Student: How does a binder grip a surface where greasy side chains, charged groups and exposed backbone lie side by side? That is the problem posed by this site on a cyanovirin-N domain-containing protein from Agaricomycetes, and the binder is a nanobody.

Target sequence: MKFFTASLLSLSAVVLSVMGSTIPPATWTRIEDVSSEVNGNITALEKRGGPEYVTCYNSGTKIDRAPSVTCIDNFCASVFGTRLAPGQTVALRYYWGSFTILLSAQAINGCSWSIDKNCNRLLRKPLDECNTRGENGKQGGYVTDLCGQWRYDPGSNGSDE

Starting nanobody: QVQLVESGGGSVQAGGSLRLSCAASGYISLIKTMGWFRQAPGKEREGVAALRVVSGRTYYADSVKGRFTVSLDNAKNTVYLQMNSLKPEDTALYYCAASSSFLLDRFDPDGYDYWGQGTQVTVSA

Co-folded model of the target and the binder:
Amino acid sequence: MKFFTASLLSLSAVVLSVMGSTIPPATWTRIEDVSSEVNGNITALEKRGGPEYVTCYNSGTKIDRAPSVTCIDNFCASVFGTRLAPGQTVALRYYWGSFTILLSAQAINGCSWSIDKNCNRLLRKPLDECNTRGENGKQGGYVTDLCGQWRYDPGSNGSDE
Amino acid sequence: QVQLVESGGGSVQAGGSLRLSCAASGYISLIKTMGWFRQAPGKEREGVAALRVVSGRTYYADSVKGRFTVSLDNAKNTVYLQMNSLKPEDTALYYCAASSSFLLDRFDPDGYDYWGQGTQVTVSA
């Protein structure tokens, strides 16, 4: 068995020539870890719950739903069980050819908690509750509950918008 | 369910280099963070280097930054610690460690679930 990495990179996308190929990559090509570098004290883990408020972005990069689902699945598998101290953020930026997808989970309001099985559901809320004029054209957003903020943010060539 | 086996330790003169290897086996698909720790006689165990497996992002203690490099060869299930410009104060028992957590606090030994037996590094003046 191998370490769980961005192992889909070993399934190399077709190398595209600058001279006229338009074939989009089948998966991300690189993952950048942009998580907090600040140490924190885990005290008592907070019970998560309460209302979930979705905030949608109104501008920025628009991308298809399918690459977003693929990255959300990888993100949640990669960060499951991570303990977050107050203010800490786990964040991965996926590079997918001409666009990026930033995914993050942050502890807010002085809470500590662990990323659990709700990761996928929470990140899909801004994916599916924002930009609802069709399946695609996703610009992202974030969902906020008492102790957490979960962000889905498409970008272009290093822009997180 | 994860086993870690270090190798590559030994004696070297100051200014020399060594490469430590940590071969991982068992249910390693759950491992999200790899770390190298060291313990000199009479001192506490300290973090030296860490690597988050998903991205390959690396971290180093200030005392080794620029001299040591951690890397992962996923084809061989092996983590390396390349140690250059070695100093007598690098003399220690070096441990490979692994965590099933992403670990934002990557040099806290309590966050690591699996440990190797250690390999001795001795640097002569």

Tutor: It has to cover the nonpolar parts while giving partners to the polar groups it buries. Every structure and outcome here is a computed prediction, untested by experiment. Numbering runs sequentially along each chain, without an antibody scheme. Each trial is compared with the reference, the best design so far.

Student: Is Val54Trp, in the nanobody's CDR2, predicted to improve on the starting design?

Tutor: No, it is a large predicted step backward. Val54 rests against the target's Ser78 and Leu92, and its backbone hydrogen-bonds to that of target Ala6. With tryptophan, no reliable complex emerges. The indole is probably too bulky for a spot where the backbones come so close.

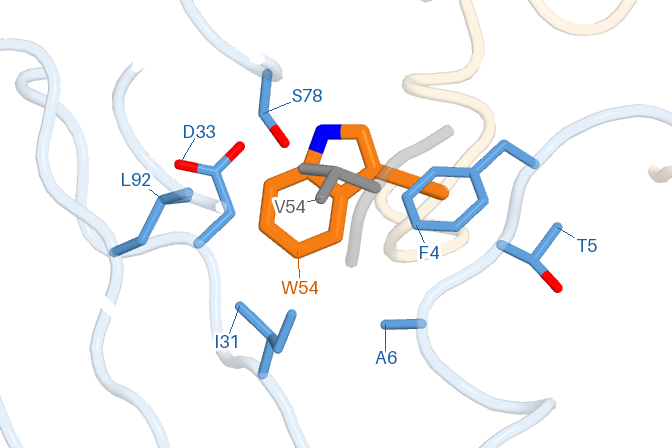
Val54Trp near target Ala6, Ser78 and Leu92, with the old side chain gray, the new one orange and target residues blue. In every panel, a dashed line is a polar contact in that particular model; a bond that most other predictions lack is treated as absent in the text.

Student: Which direction does predicted binding move with Arg52Asn, also in CDR2?

Tutor: Upward, and this becomes the reference. Arg52 forms a salt bridge with target Asp33, whereas asparagine only grazes it. The binder's Arg57 also loses its bridge to Asp33, but Tyr59 gains a hydrogen bond there, and the backbone of binder Phe102 gains one to target Thr82. The smaller, neutral side chain may let its neighbours settle more favorably.

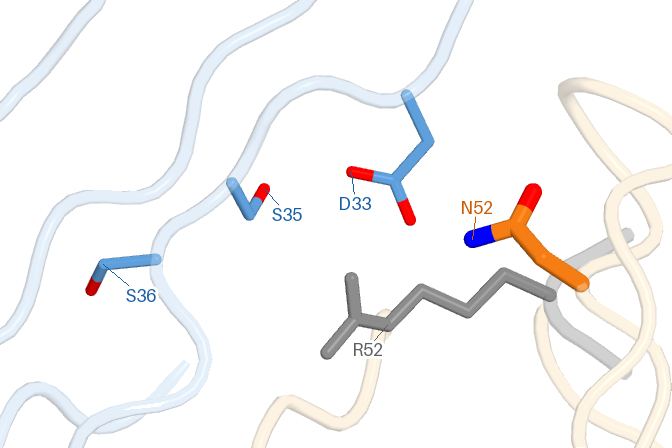
Arg52Asn beside target Asp33, Ser35 and Ser36.

Student: Should Arg106Lys, in CDR3, be considered a gain-of-binding variant?

Tutor: No, it is predicted to lose a great deal. In the reference, Arg106 forms salt bridges with target Asp33 and Glu37, while lysine finds no lasting partner. Charge alone seems insufficient, and arginine's reach and broad hydrogen-bonding group may be what counts.

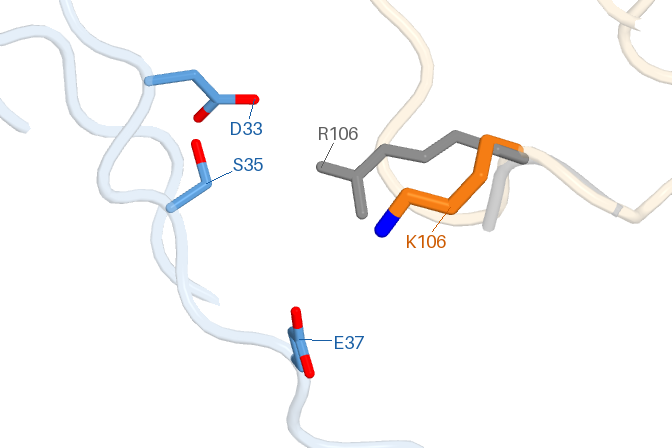
Arg106Lys with target Asp33, Ser35 and Glu37.

Student: Is Phe102Val, in CDR3, predicted to bind better, worse or the same?

Tutor: About the same, so the reference stays. The phenyl ring lies against target Asp33, Val79, Val90 and Leu92. Valine keeps Val79 and the backbone bond to Thr82, and adds a backbone bond to target Ser78. New polar contacts may offset the lost packing.

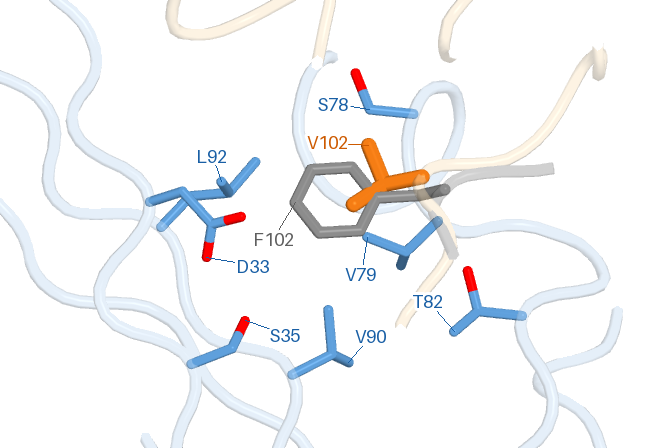
Phe102Val among target Ser78, Val79, Thr82, Val90 and Leu92.

Student: Is Ser55Phe+Ser101Asn, spanning CDR2 and CDR3, a predicted improvement?

Tutor: No, it is a large step backward. Ser55 touches target Asp33, and phenylalanine extends that contact to target Ala6, Ile31 and Leu92. Asn101 sits against target Gly81, which serine only brushes. Despite the extra packing, binder Arg106 loses its bridge to target Glu37. Crowding near the acidic residues could be the cost, but neither replacement can be blamed alone.

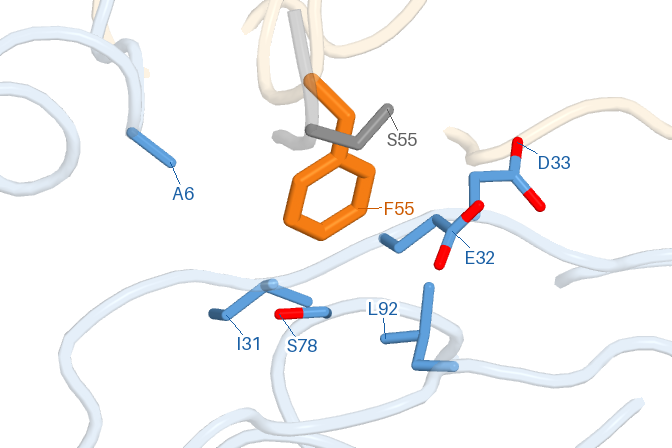
Ser55Phe with target Ala6, Ile31, Asp33 and Leu92.

Student: Which way does predicted binding go with Ile31Leu, in the nanobody's CDR1?

Tutor: It stays essentially flat, and the reference is unchanged. The binder's Ile31 touches target Phe3, and leucine does not hold that contact. Other binder residues, including Ile28, Met34 and Val53, surround the same ring, which may make this contact dispensable.

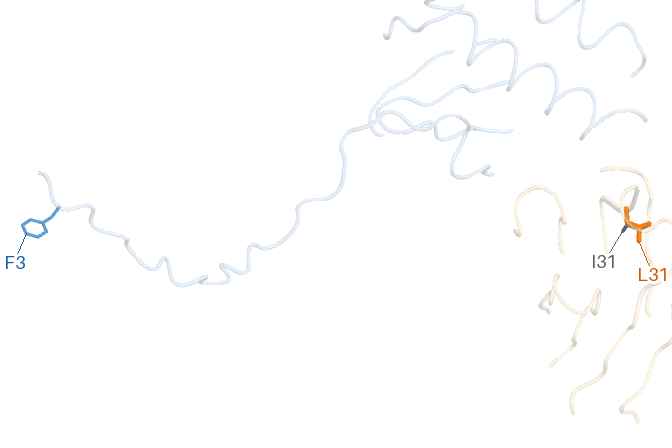
Binder Ile31Leu beside target Phe3.

Student: Does Tyr27Phe+Ser55Arg, in CDR1 and CDR2, count as a gain of binding?

Tutor: No, the predicted loss is large. Tyr27 contacts target Met1 and Ser55 contacts target Asp33, but the variant has no dependable placement on the target. Arginine near an aspartate sounds attractive, yet it needs room. A second setback involving a bulky residue at 55 suggests limited space, although each comes with another replacement.

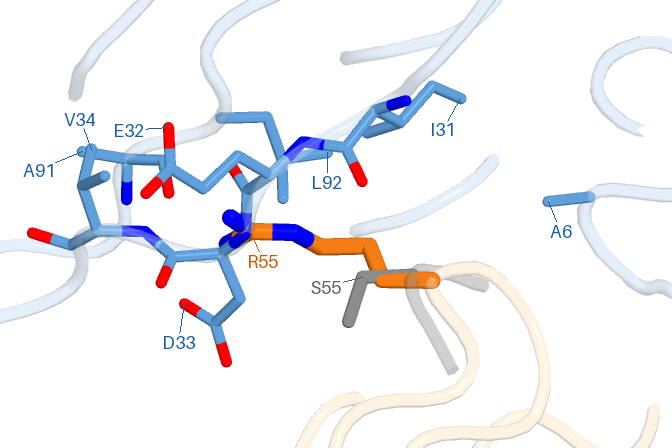
Ser55Arg, overlaid on the reference's pose, near target Ile31, Glu32 and Asp33.

Student: Is Asp105Asn+Arg106Glu, both in CDR3, expected to be better, worse or the same?

Tutor: Much worse. Asp105 only skims target Asn39, while Arg106 pairs with target Asp33 and Glu37. Neither new residue keeps a stable contact. Glutamate puts negative charge where those acids would repel it, a likely cause, though the pair does not isolate it.

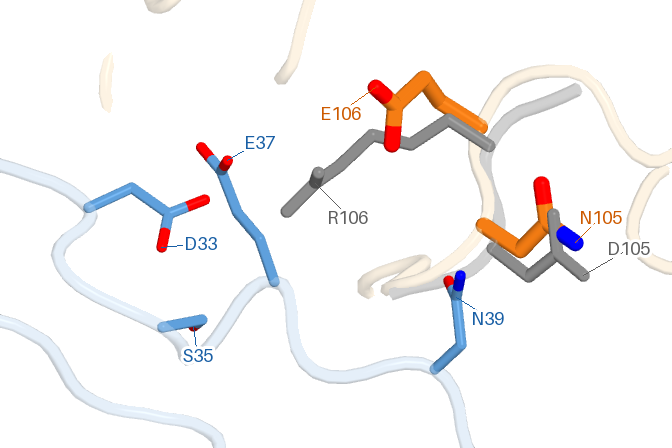
Asp105Asn+Arg106Glu with target Asp33, Glu37 and Asn39.

Student: Is Asp105Gly predicted to improve on the reference?

Tutor: No, it falls far behind. Losing a faint contact with target Asn39 hardly explains that. Contacts also shift elsewhere, with binder Tyr59 releasing target Asp33 as Ser55 and Arg57 form polar links to it. Glycine may make CDR3 too flexible, but that is an inference.

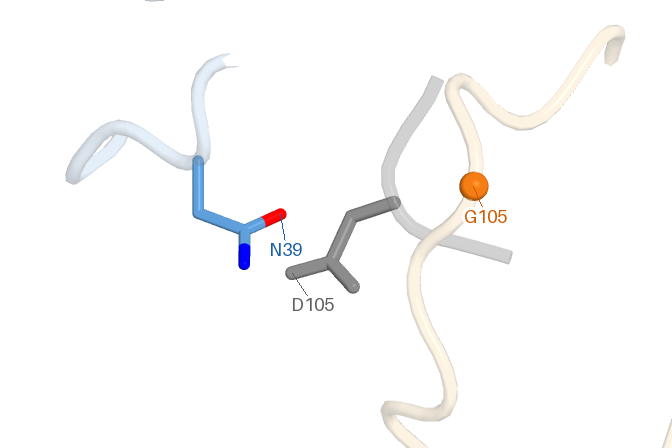
Asp105Gly beside target Asn39.

Student: Where does Phe102Met take predicted binding?

Tutor: Nowhere much, so phenylalanine stays. Methionine retains target Val79 and Leu92 and the backbone bond to Thr82, but gives up Asp33 and Val90. Together with valine, it suggests that this position accepts nonpolar side chains of various shapes.

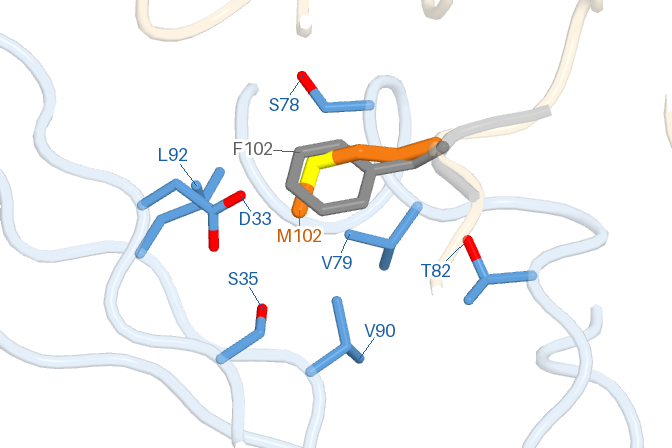
Phe102Met among target Val79, Thr82, Val90 and Leu92.

Student: Should Ser101Glu+Asp105Asn, both in CDR3, be considered a gain-of-binding variant?

Tutor: Yes, it gains predicted binding and becomes the reference, keeping Asn52. Where serine only brushes target Gly81, Glu101 lies along Thr82 and Arg83, forming a salt bridge with Arg83 and a hydrogen bond to its backbone. Asn105 settles against target Asn39 and hydrogen-bonds to Gln88 and the Gly40 backbone. Its amide can donate hydrogen bonds, which aspartate's carboxylate cannot. Meanwhile, binder Arg106 trades its Glu37 bridge for a bond to the target's Ser36 backbone. Both replacements look useful, but the credit belongs to the pair.

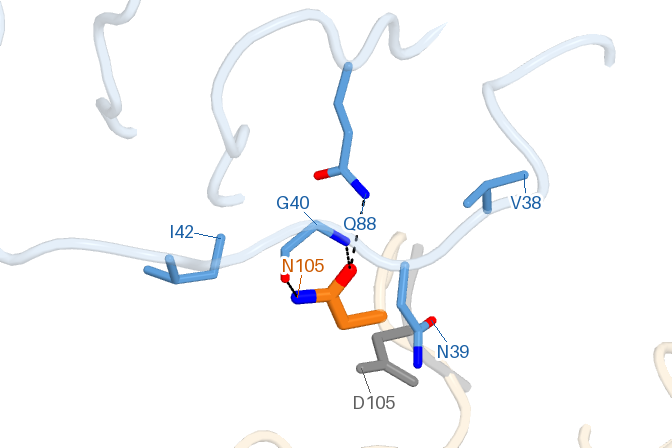
Asp105Asn with target Asn39, Gly40 and Gln88.

Student: Is Val54His+Leu104Gln, in CDR2 and CDR3, predicted to be better, worse or the same?

Tutor: Far worse, with no credible bound arrangement. In the reference, Val54 touches target Phe4 and Ser78, and its backbone bonds to Ala6 and Ser7. Leu104 covers target Thr82, Leu84, Gln88 and Val90. Histidine may crowd its site, as tryptophan seems to, and glutamine brings a polar group onto a partly greasy patch. Either could be responsible.

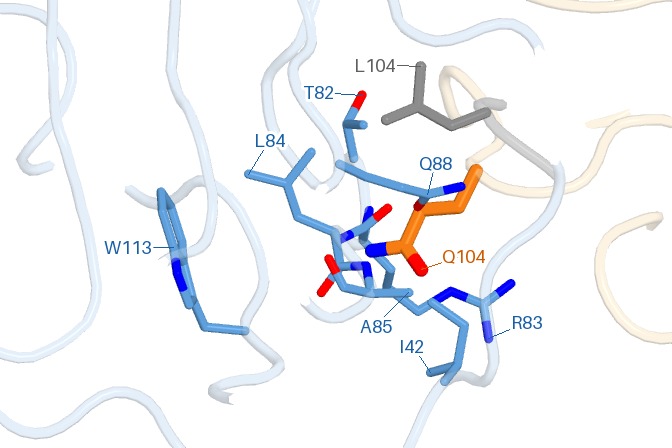
Leu104Gln, overlaid on the reference's pose, near target Thr82, Leu84 and Gln88.

Student: Is Arg57Ala, in CDR2, a predicted improvement?

Tutor: No, it is a large step backward. Arg57 lies against target Asp33 and Glu37, hydrogen-bonding to the backbone of the first and forming a salt bridge with the second. Alanine scarcely reaches Asp33. This lone replacement is good evidence that the long, positive side chain matters in the model.

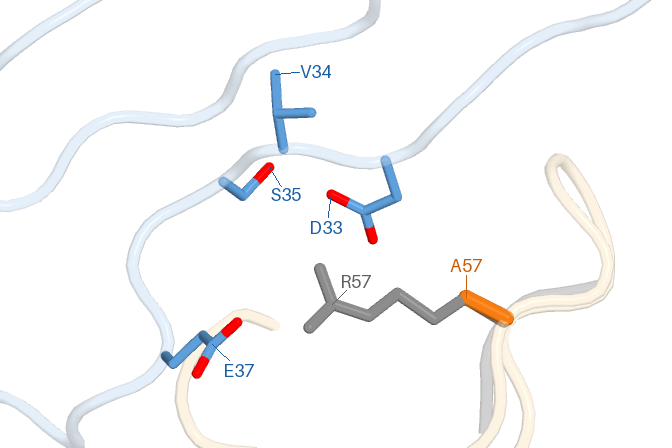
Arg57Ala with target Asp33, Ser35 and Glu37.

Student: Which direction does predicted binding move with Gly26Leu, in CDR1?

Tutor: It stays about level, and glycine is kept. Gly26 has only a glancing contact with target Met1, and leucine makes no consistent one. A hydrophobic side chain presumably adds little with nothing to cover.

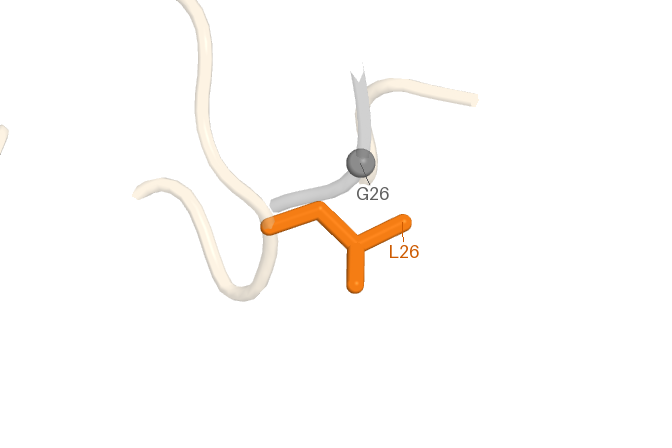
Gly26Leu, with no target residue close enough to be drawn.

Student: Does Lys32Thr+Asp110Gln, in CDR1 and CDR3, gain binding?

Tutor: No, it is predicted to lose binding, though less severely than the other setbacks. Binder Lys32 hydrogen-bonds to the backbone of target Ala77 and Ser78, which threonine is probably too short to reach. Asp110 is marginally in touch with target Arg83, and glutamine loses that contact and the complementary charge. Lysine has more to lose, but the effects are not separated.

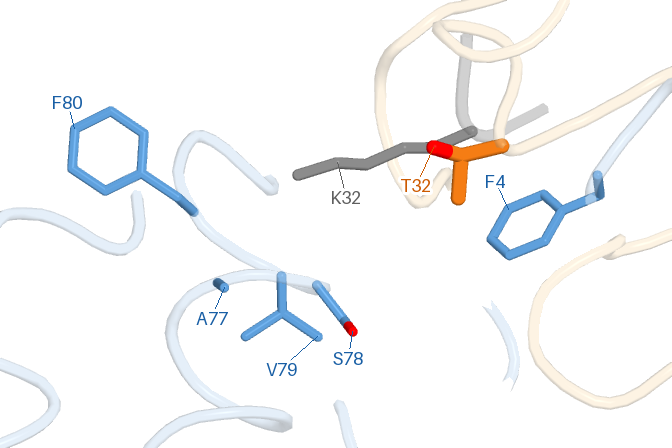
Binder Lys32Thr near target Ala77, Ser78 and Val79.

Student: Is Asn52Asp+Arg106Leu, in CDR2 and CDR3, expected to be better, worse or the same?

Tutor: Far worse, and no trustworthy complex forms. Asn52 sits at the edge of target Asp33, so aspartate would bring like charges together. Leucine cannot supply the side-chain hydrogen bond that Arg106 gives to the target's Ser36 backbone. Both plausibly make the binder less suited to this acidic stretch.

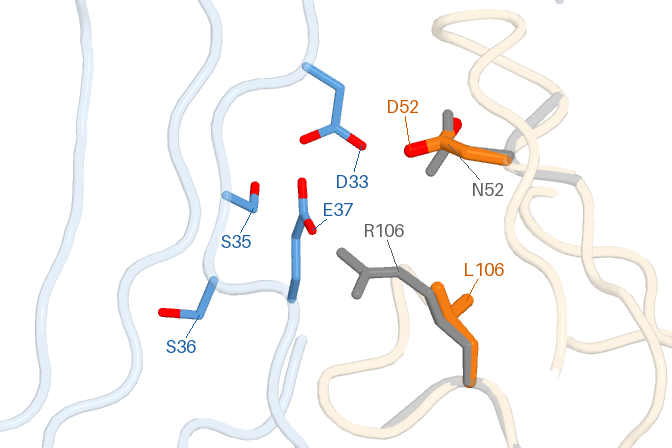
Asn52Asp+Arg106Leu, overlaid on the reference's pose, near target Asp33, Ser36 and Glu37.

Student: Which design comes out best overall?

Tutor: The one carrying Arg52Asn+Ser101Glu+Asp105Asn. It is predicted to bind far better than the start, with a confidently modelled interface.

Final nanobody: QVQLVESGGGSVQAGGSLRLSCAASGYISLIKTMGWFRQAPGKEREGVAALNVVSGRTYYADSVKGRFTVSLDNAKNTVYLQMNSLKPEDTALYYCAASSEFLLNRFDPDGYDYWGQGTQVTVSA

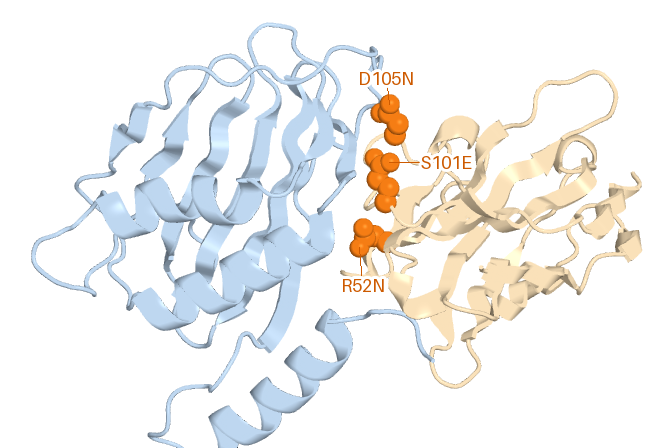
The whole final complex, with the target pale blue, the binder pale orange and side chains that differ from the start as orange spheres.

Student: What does this target want from a binder?

Tutor: The predictions favor a nonpolar cradle for target Phe3, formed by binder residues including Ile28, Met34, Val53 and Leu72. They also favor nonpolar cover for the target's Val79, Leu84, Val90 and Leu92, supplied by binder positions 102 and 104. Phenylalanine, methionine and valine serve about equally at 102, and leucine is retained at 104.

Around the target's Asp33 to Glu37, they favor arginine at binder positions 57 and 106, but a smaller, neutral asparagine at 52. Binder Glu101 and Asn105 are favored together, the acid meeting target Arg83 and the amide meeting Gly40 and Gln88. Binder Lys32 appears worth keeping for its reach to the backbone of target Ala77 and Ser78.

They argue against bulk at binder position 54, glycine at 105, alanine at 57 and even lysine at 106. Less certainly, since the evidence comes from paired replacements, they also disfavor large side chains at 55, a polar one at 104 and negative charge facing the target's acidic stretch.